Client: The target is maltose O-acetyltransferase from Streptococcus mitis, possibly just one domain of it.

Target sequence: MISEYQKMIAGEVYRPSDPELRALAQASRQKQSAFNKEEDPLKWAEIIKDWFGSTGQNLYINPRLVVNYGVNIHLGENFYSNWNLTMLDVCPIRIGDNAMIGPNCQFLTPLHPLDPQERNSASLLLSEIISGLEEVSLSFLE

Starting nanobody, numbered sequentially along the chain: QVQLVETGGGLVQPGGSLRLSCTASGFTFGDYWMTWYRQAPGKQRELVAVISRRGSTTNYTDSVRGRFTISRDNTKNMVYLQMNSLKPEDTAVYYCNVVGSDSWGQGTQVTVSS

Folding the sequences together gives this model.
């Protein structure tokens, strides 16, 4: 039996009120609140590493951060983001290694599904969305 | 491949306690959020609890909140469900799973009956 979670990440019609999805969304809000209230930069990465679907060892995300679930976000090594990052990860968001994201960037899957196409050694950051001033870098891994 | 083995079920009286264990293999256990589900006869499988990769965040379905506690030990690749104040309505087969996975173990039967 296919779950509402599986429907959601596949981009199919799903029920956001499903108990599993509510529990995951509520857990994500706990993480988001903790991250955005945390004043010690040494603790920011640890909250993300406990939260996101996958990350590299070195990552730096400036608060404020807004996501739907977090568990559907997959970051490569050496991820950097300036403040006010938004990631609406109803569907999976995959960003490769060495990404440098400027302030006020948005990655939106429910309204404009982003299909992070490549999984592995090299990736292009294709989720460029301008909502203010921003900088986007492209990087490759061998 | 993902392998999940649930243990610790049994027959218990209302108000009693049980502790379920799940041993996981075939993947990097500490990289994933883990869940417990249950399925009563004739019903759909339903979420019971969820736990973050390192265990610092948990959440529960309303019917078990305050009575059940999910935990994990990443050094042993295990996830646990402590069930207290058990009710007949908790009777079900219990399954652990990985968030995003459709691979299931055999589950462990919990029966709460006087």

Consultant: All structures and outcomes here are computed rather than measured, with each edit judged by comparing predicted interfaces.

Client: The first step is G100F, in the binder's CDR3. What happens?

Consultant: Predicted affinity decreases. G100 only grazes the target's Y5 and Q6, and with phenylalanine the binder has no reliable placement. A large ring may not fit where there was no side chain. The starting design remains the running best.

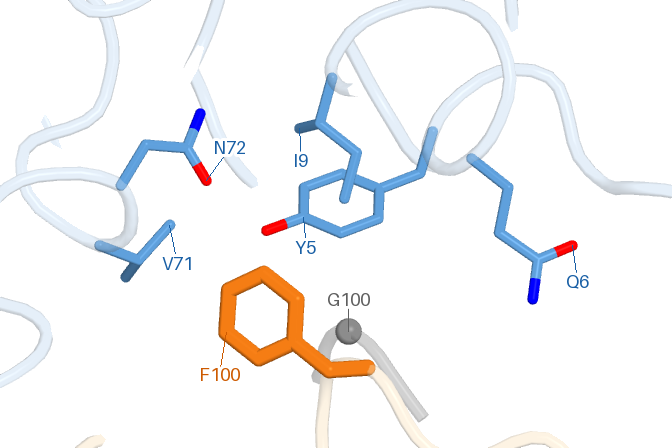
G100F near target Y5 and Q6, with the old side chain gray, the new one orange and target residues blue. Here and below, any dashes link polar atoms that lie close in one sampled model; the text follows the consensus of the predictions, so the two can differ.

Client: What about its neighbor, with V99M?

Consultant: That edit is predicted to destabilize the complex. V99 rests against the target's Y5, while the methionine variant gives no trustworthy pose. Both side chains are hydrophobic, so the compact, branched shape of valine may be what matters. V99 stays.

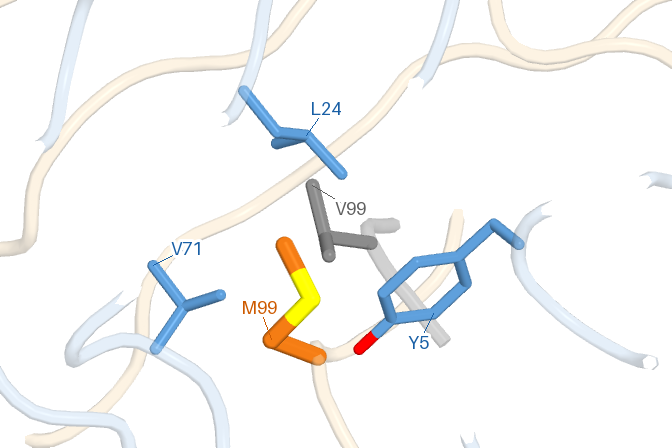
V99M with target Y5, L24 and V71.

Client: How does W33L in CDR1 fare?

Consultant: It scores far below the running best. W33 lies against the target's A27, W51 and V71 and hydrogen-bonds to the backbone at D50 and W51. The leucine variant cannot be placed with confidence. Leucine has neither the broad ring nor its NH donor, and either loss could be responsible. We keep tryptophan.

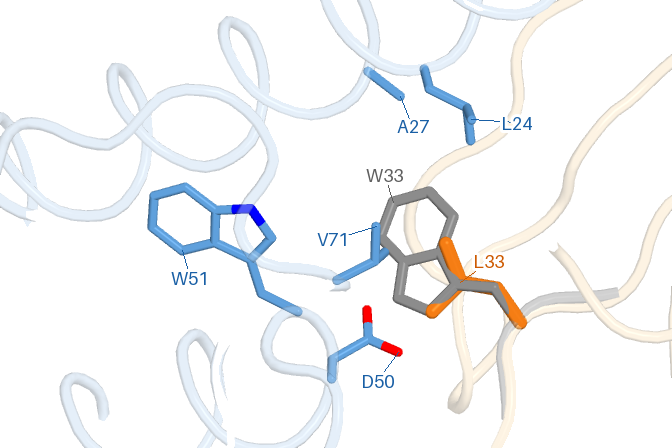
W33L laid onto the earlier design's pose, with target L24, A27, D50, W51 and V71.

Client: And R54G, in CDR2?

Consultant: Predicted affinity is essentially unchanged. R54 forms a salt bridge with the target's E46, packs against K49 and D50, and hydrogen-bonds to D50 through its backbone. Glycine retains only the backbone bond. Nearby, the binder's G55 gains a backbone bond to D50 as R53 loses one, and Y37 stops packing on target E20. The arginine side chain seems dispensable, but removing it brings no gain, so it stays.

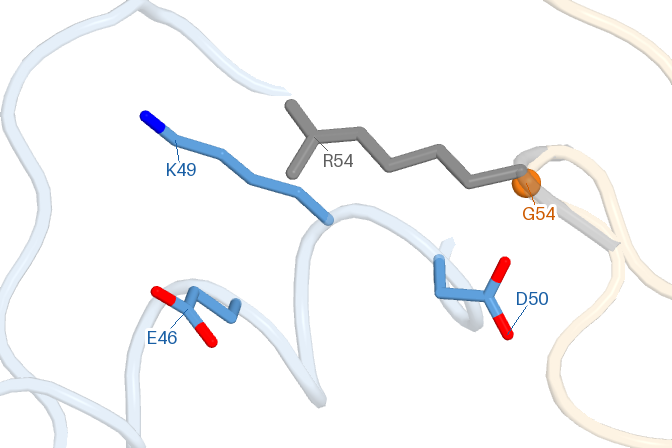
R54G with target E46, K49 and D50.

Client: What does S56I do in the same loop?

Consultant: It scores about level with the running best. Serine hydrogen-bonds to the target's K31 and D50, whereas isoleucine simply leans on D50. The binder's R53 also loses its packing on K49 and D50 and a backbone bond to D50. The contacts do not explain why these losses cost so little. The edit is not carried forward.

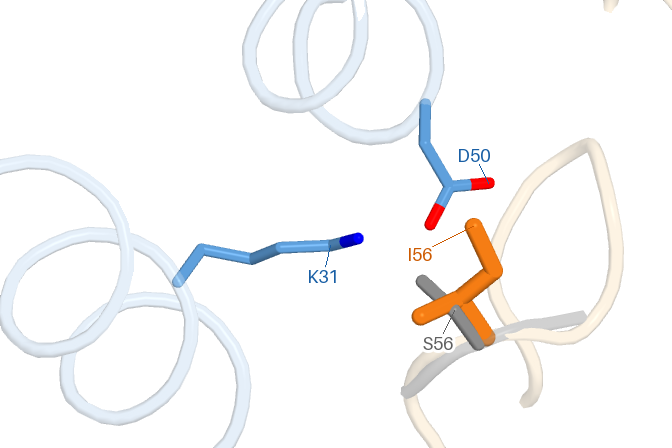
S56I with target K31 and D50.

Client: What comes of G100V?

Consultant: Predicted affinity decreases sharply. In place of glycine's light touch on target Y5 and Q6, there is no dependable pose at all. Valine is much smaller than phenylalanine, which suggests that the difficulty goes beyond large rings. Glycine is retained.

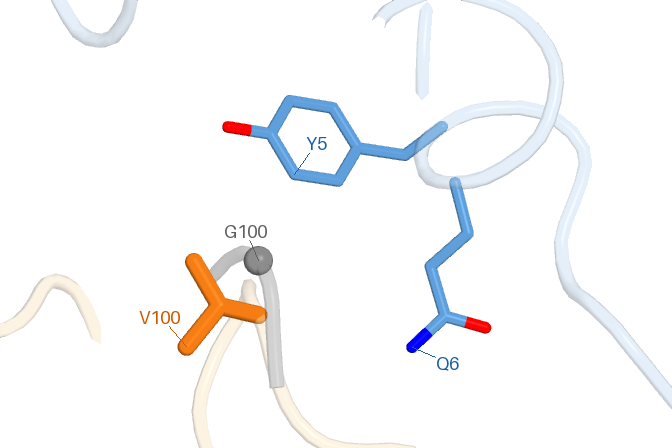
G100V with target Y5 and Q6.

Client: How about N59V, at the end of CDR2?

Consultant: Predicted affinity increases by a large margin. N59 touches the target's A23 and hydrogen-bonds to its backbone and to Q26. Valine gives up those bonds and packs against A23, Q26 and A27, while the binder's T57 loses contact with Q30. The alanines offer a small nonpolar patch on the helix, which valine probably covers well without the cost of stripping water from an amide. This becomes the running best.

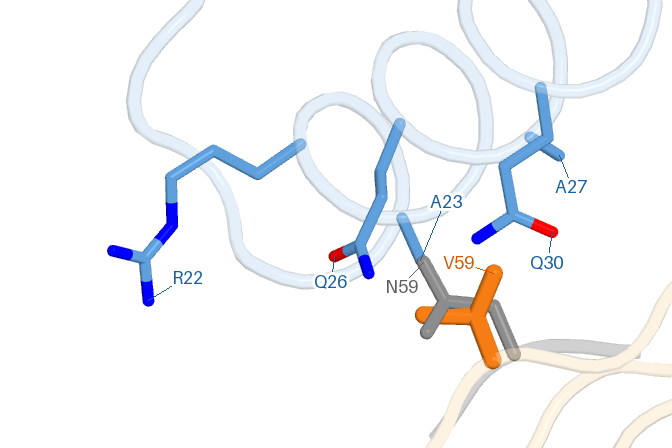
N59V with target A23, Q26, A27 and Q30.

Client: With V59 in place, what does R53Y do?

Consultant: It is predicted to stabilize the complex. In the running best, R53 hydrogen-bonds to the target backbone at K49, F52 and G53. Tyrosine instead packs against D50, W51 and F52, preserving the bond from its own backbone to D50. Elsewhere, the binder's S56 gains a backbone bond to D50, V99 reaches E20, and W33 loses its packing on W51. A flat ring plausibly suits this helix end better than a flexible, charged chain, though the other shifts may contribute. The running best is now N59V+R53Y.

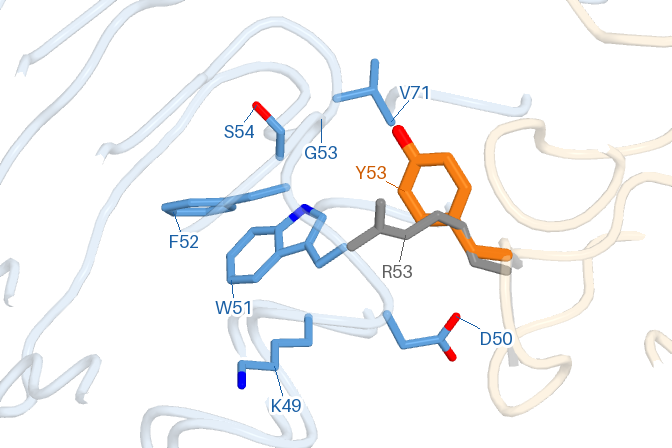
R53Y with target K49, D50, W51, F52 and G53.

Client: What is the result of G100L on that design?

Consultant: The variant scores far below the running best. By now the backbone of G100 hydrogen-bonds to the target's S3 and E20, and leucine leaves the binding position uncertain. A side chain may keep the loop from approaching closely enough for those bonds. The edit is dropped.

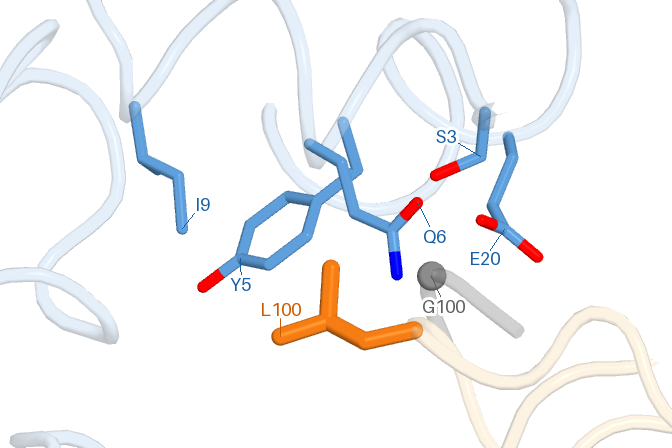
G100L laid onto the earlier design's pose, with target S3, Y5, Q6 and E20.

Client: And S56R?

Consultant: There is no real change in predicted affinity. Serine's side-chain hydrogen bonds to target K31 and D50 give way to a salt bridge with E46 and packing on D50, and the backbone bond to D50 persists. As at position 54, pairing with E46 seems to add little, perhaps because water competes for the charges. S56 stays.

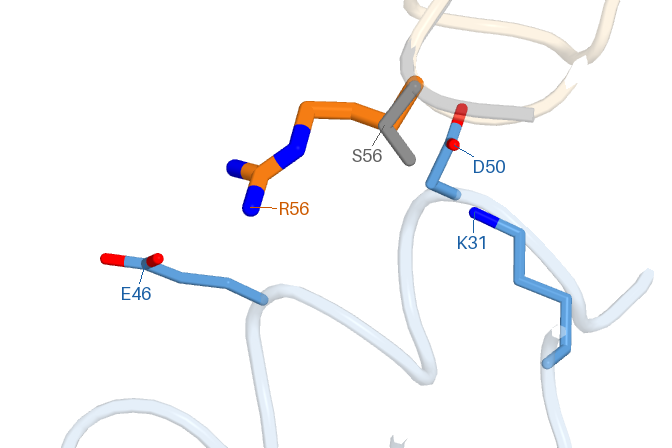
S56R with target K31, E46 and D50.

Client: How does S56H compare?

Consultant: It roughly ties with the running best. Histidine rests on the target's D50 and holds the backbone bond to it, but loses serine's side-chain bonds to K31 and D50. The position appears to accept quite different shapes, and the running best is unchanged.

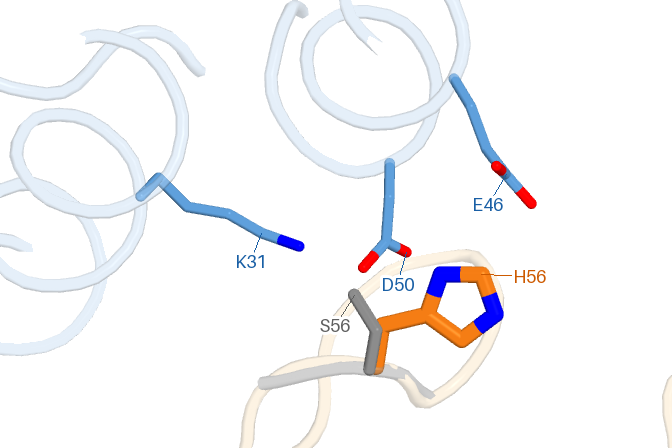
S56H with target K31, E46 and D50.

Client: What happens next door, with T57Y?

Consultant: That is predicted to destabilize the complex strongly. T57 sits against the target's A27, Q30 and K31 and hydrogen-bonds to K31. Tyrosine still touches Q30 and K31 but loses both A27 and the hydrogen bond, while the binder's Y53 picks up a contact with target G53. The ring is probably too large to nestle against the helix as threonine does. We keep T57.

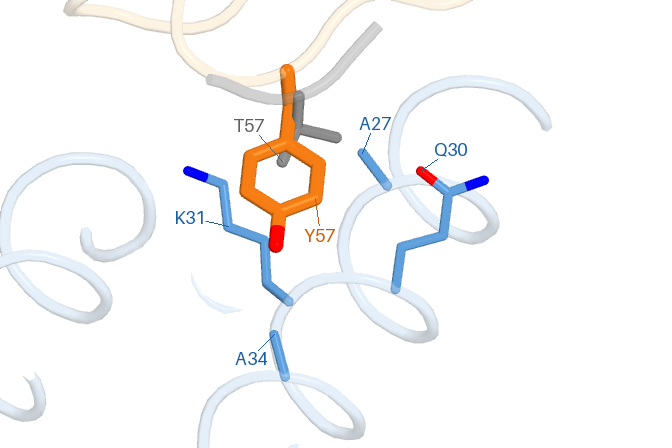
T57Y with target A27, Q30, K31 and A34.

Client: What about Y53S?

Consultant: Predicted affinity decreases steeply. Tyrosine packs on the target's D50, W51 and F52 and makes a backbone bond to D50, whereas serine merely brushes K49 and D50. The binder's V99 also loses contact with E20. Since both arginine and tyrosine reach F52, this position seems to need a side chain large enough to engage the end of the helix. Y53 remains.

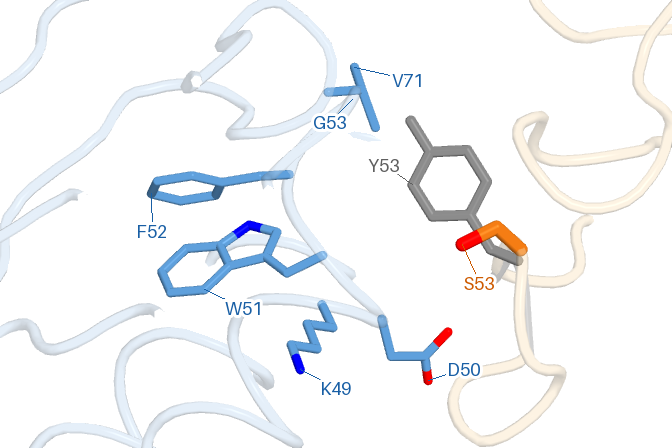
Y53S with target K49, D50, W51, F52 and G53.

Client: How does G55K turn out?

Consultant: It scores below the running best. Glycine and lysine alike make only glancing contact with the target's D50, so the contacts do not account for the drop. One possibility is that the CDR2 turn relies on backbone angles that glycine adopts more easily. The edit is set aside.

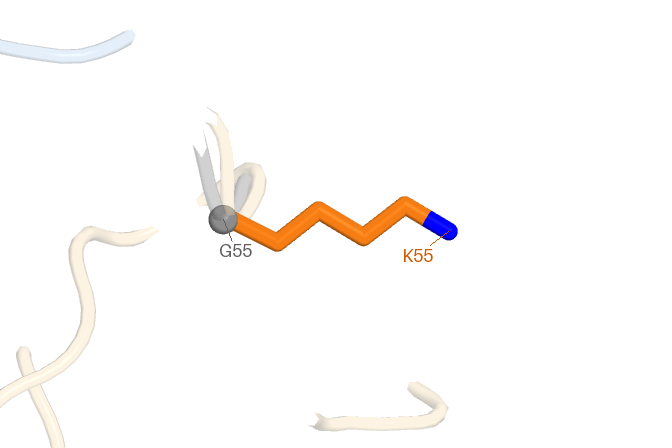
G55K, with no target residue close enough to be drawn.

Client: What does G100S give?

Consultant: A large decrease in predicted affinity. Serine packs against the target's Y5, but glycine's backbone hydrogen bonds to S3 and E20 are gone. Even a small polar side chain seems to disturb how this loop sits, so G100 stays.

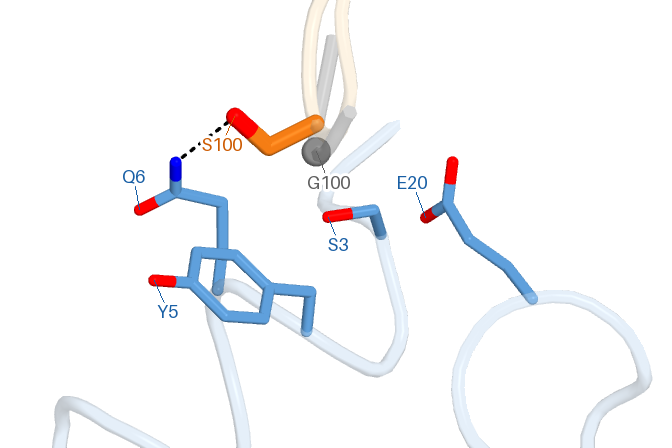
G100S with target S3, Y5, Q6 and E20.

Client: And G100P?

Consultant: Proline is predicted to destabilize the complex greatly. No convincing pose emerges to replace the one in which glycine bonds to target S3 and E20. Proline lacks a backbone NH and restricts the chain, but the other replacements also score lower, so the common cause is more likely the loss of glycine's small size or flexibility. We stay with glycine.

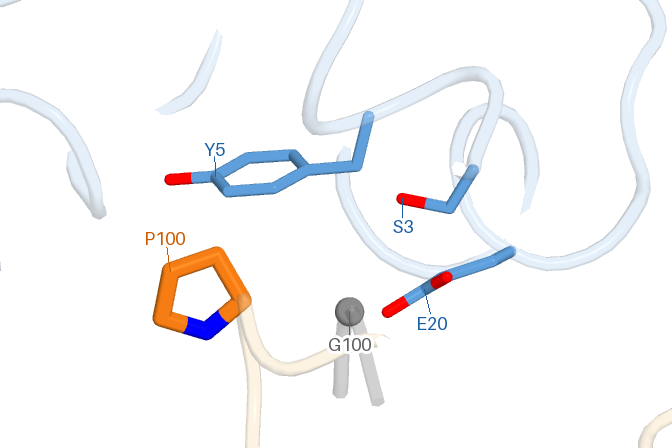
G100P with target S3, Y5 and E20.

Client: What is the effect of T57R?

Consultant: It scores far below the running best. Threonine fits against the target's A27, Q30 and K31, with a hydrogen bond to K31, while the arginine variant's placement is too uncertain to describe. Positive charge beside K31 could hurt, but neutral tyrosine also fares poorly, making size the simpler inference. T57 is kept.

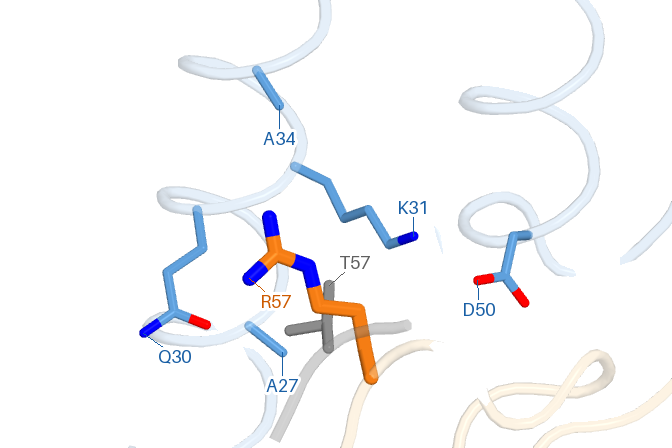
T57R with target A27, Q30, K31, A34 and D50.

Client: What about S56V?

Consultant: Predicted affinity holds about steady. Valine packs on the target's D50 and gives up serine's hydrogen bonds to K31 and D50, including the backbone one. Together with isoleucine, arginine and histidine, it suggests that those bonds are not decisive. The edit is not adopted.

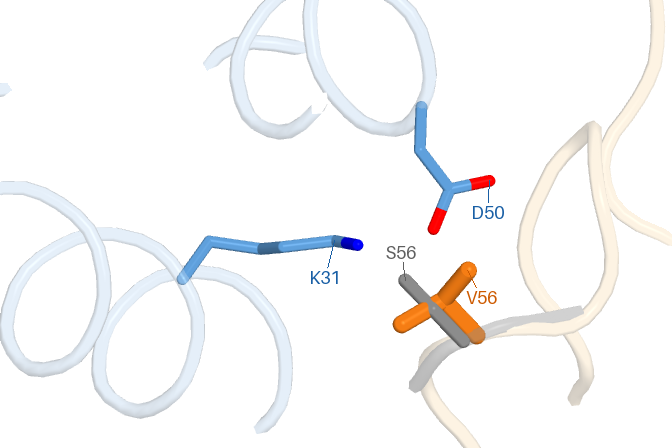
S56V with target K31 and D50.

Client: Which design is best overall?

Consultant: It is N59V+R53Y, which scores far above the starting design and has a confidently predicted interface.

Final sequence: QVQLVETGGGLVQPGGSLRLSCTASGFTFGDYWMTWYRQAPGKQRELVAVISYRGSTTVYTDSVRGRFTISRDNTKNMVYLQMNSLKPEDTAVYYCNVVGSDSWGQGTQVTVSS

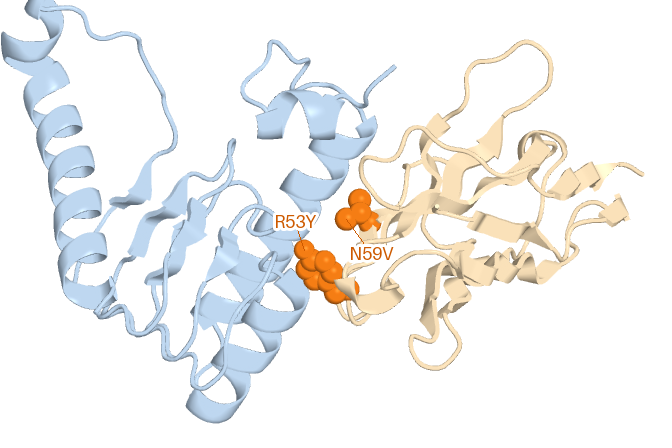
The whole final complex, with the target pale blue, the binder pale orange and the side chains that differ from the start as orange spheres.

Client: So what does this target want from a binder?

Consultant: The predictions favor close, well-sized packing along its helices. At binder position 59, that means a small hydrophobic side chain, valine, over target A23, Q26 and A27. At 53, they favor a tyrosine ring against D50, W51 and F52. Tryptophan at 33 covers L24, A27 and V71, and compact threonine at 57 fits against A27, Q30 and K31 while hydrogen-bonding to the lysine.

In CDR3, they favor valine at 99, against target Y5, E20 and L24, and glycine at 100, whose backbone bonds to S3 and E20. The binder's S52 and Y37 add hydrogen bonds to D50 and E20 respectively, though no edit tests their worth. Position 56 tolerates varied side chains, position 54 accepts glycine in the starting design, and a salt bridge to E46 brings no clear predicted benefit from either.

The predictions argue against shrinking the aromatic side chains at 33 and 53, putting long or bulky ones at 57, lengthening V99 to methionine, placing lysine at 55, and, most consistently, replacing glycine at 100.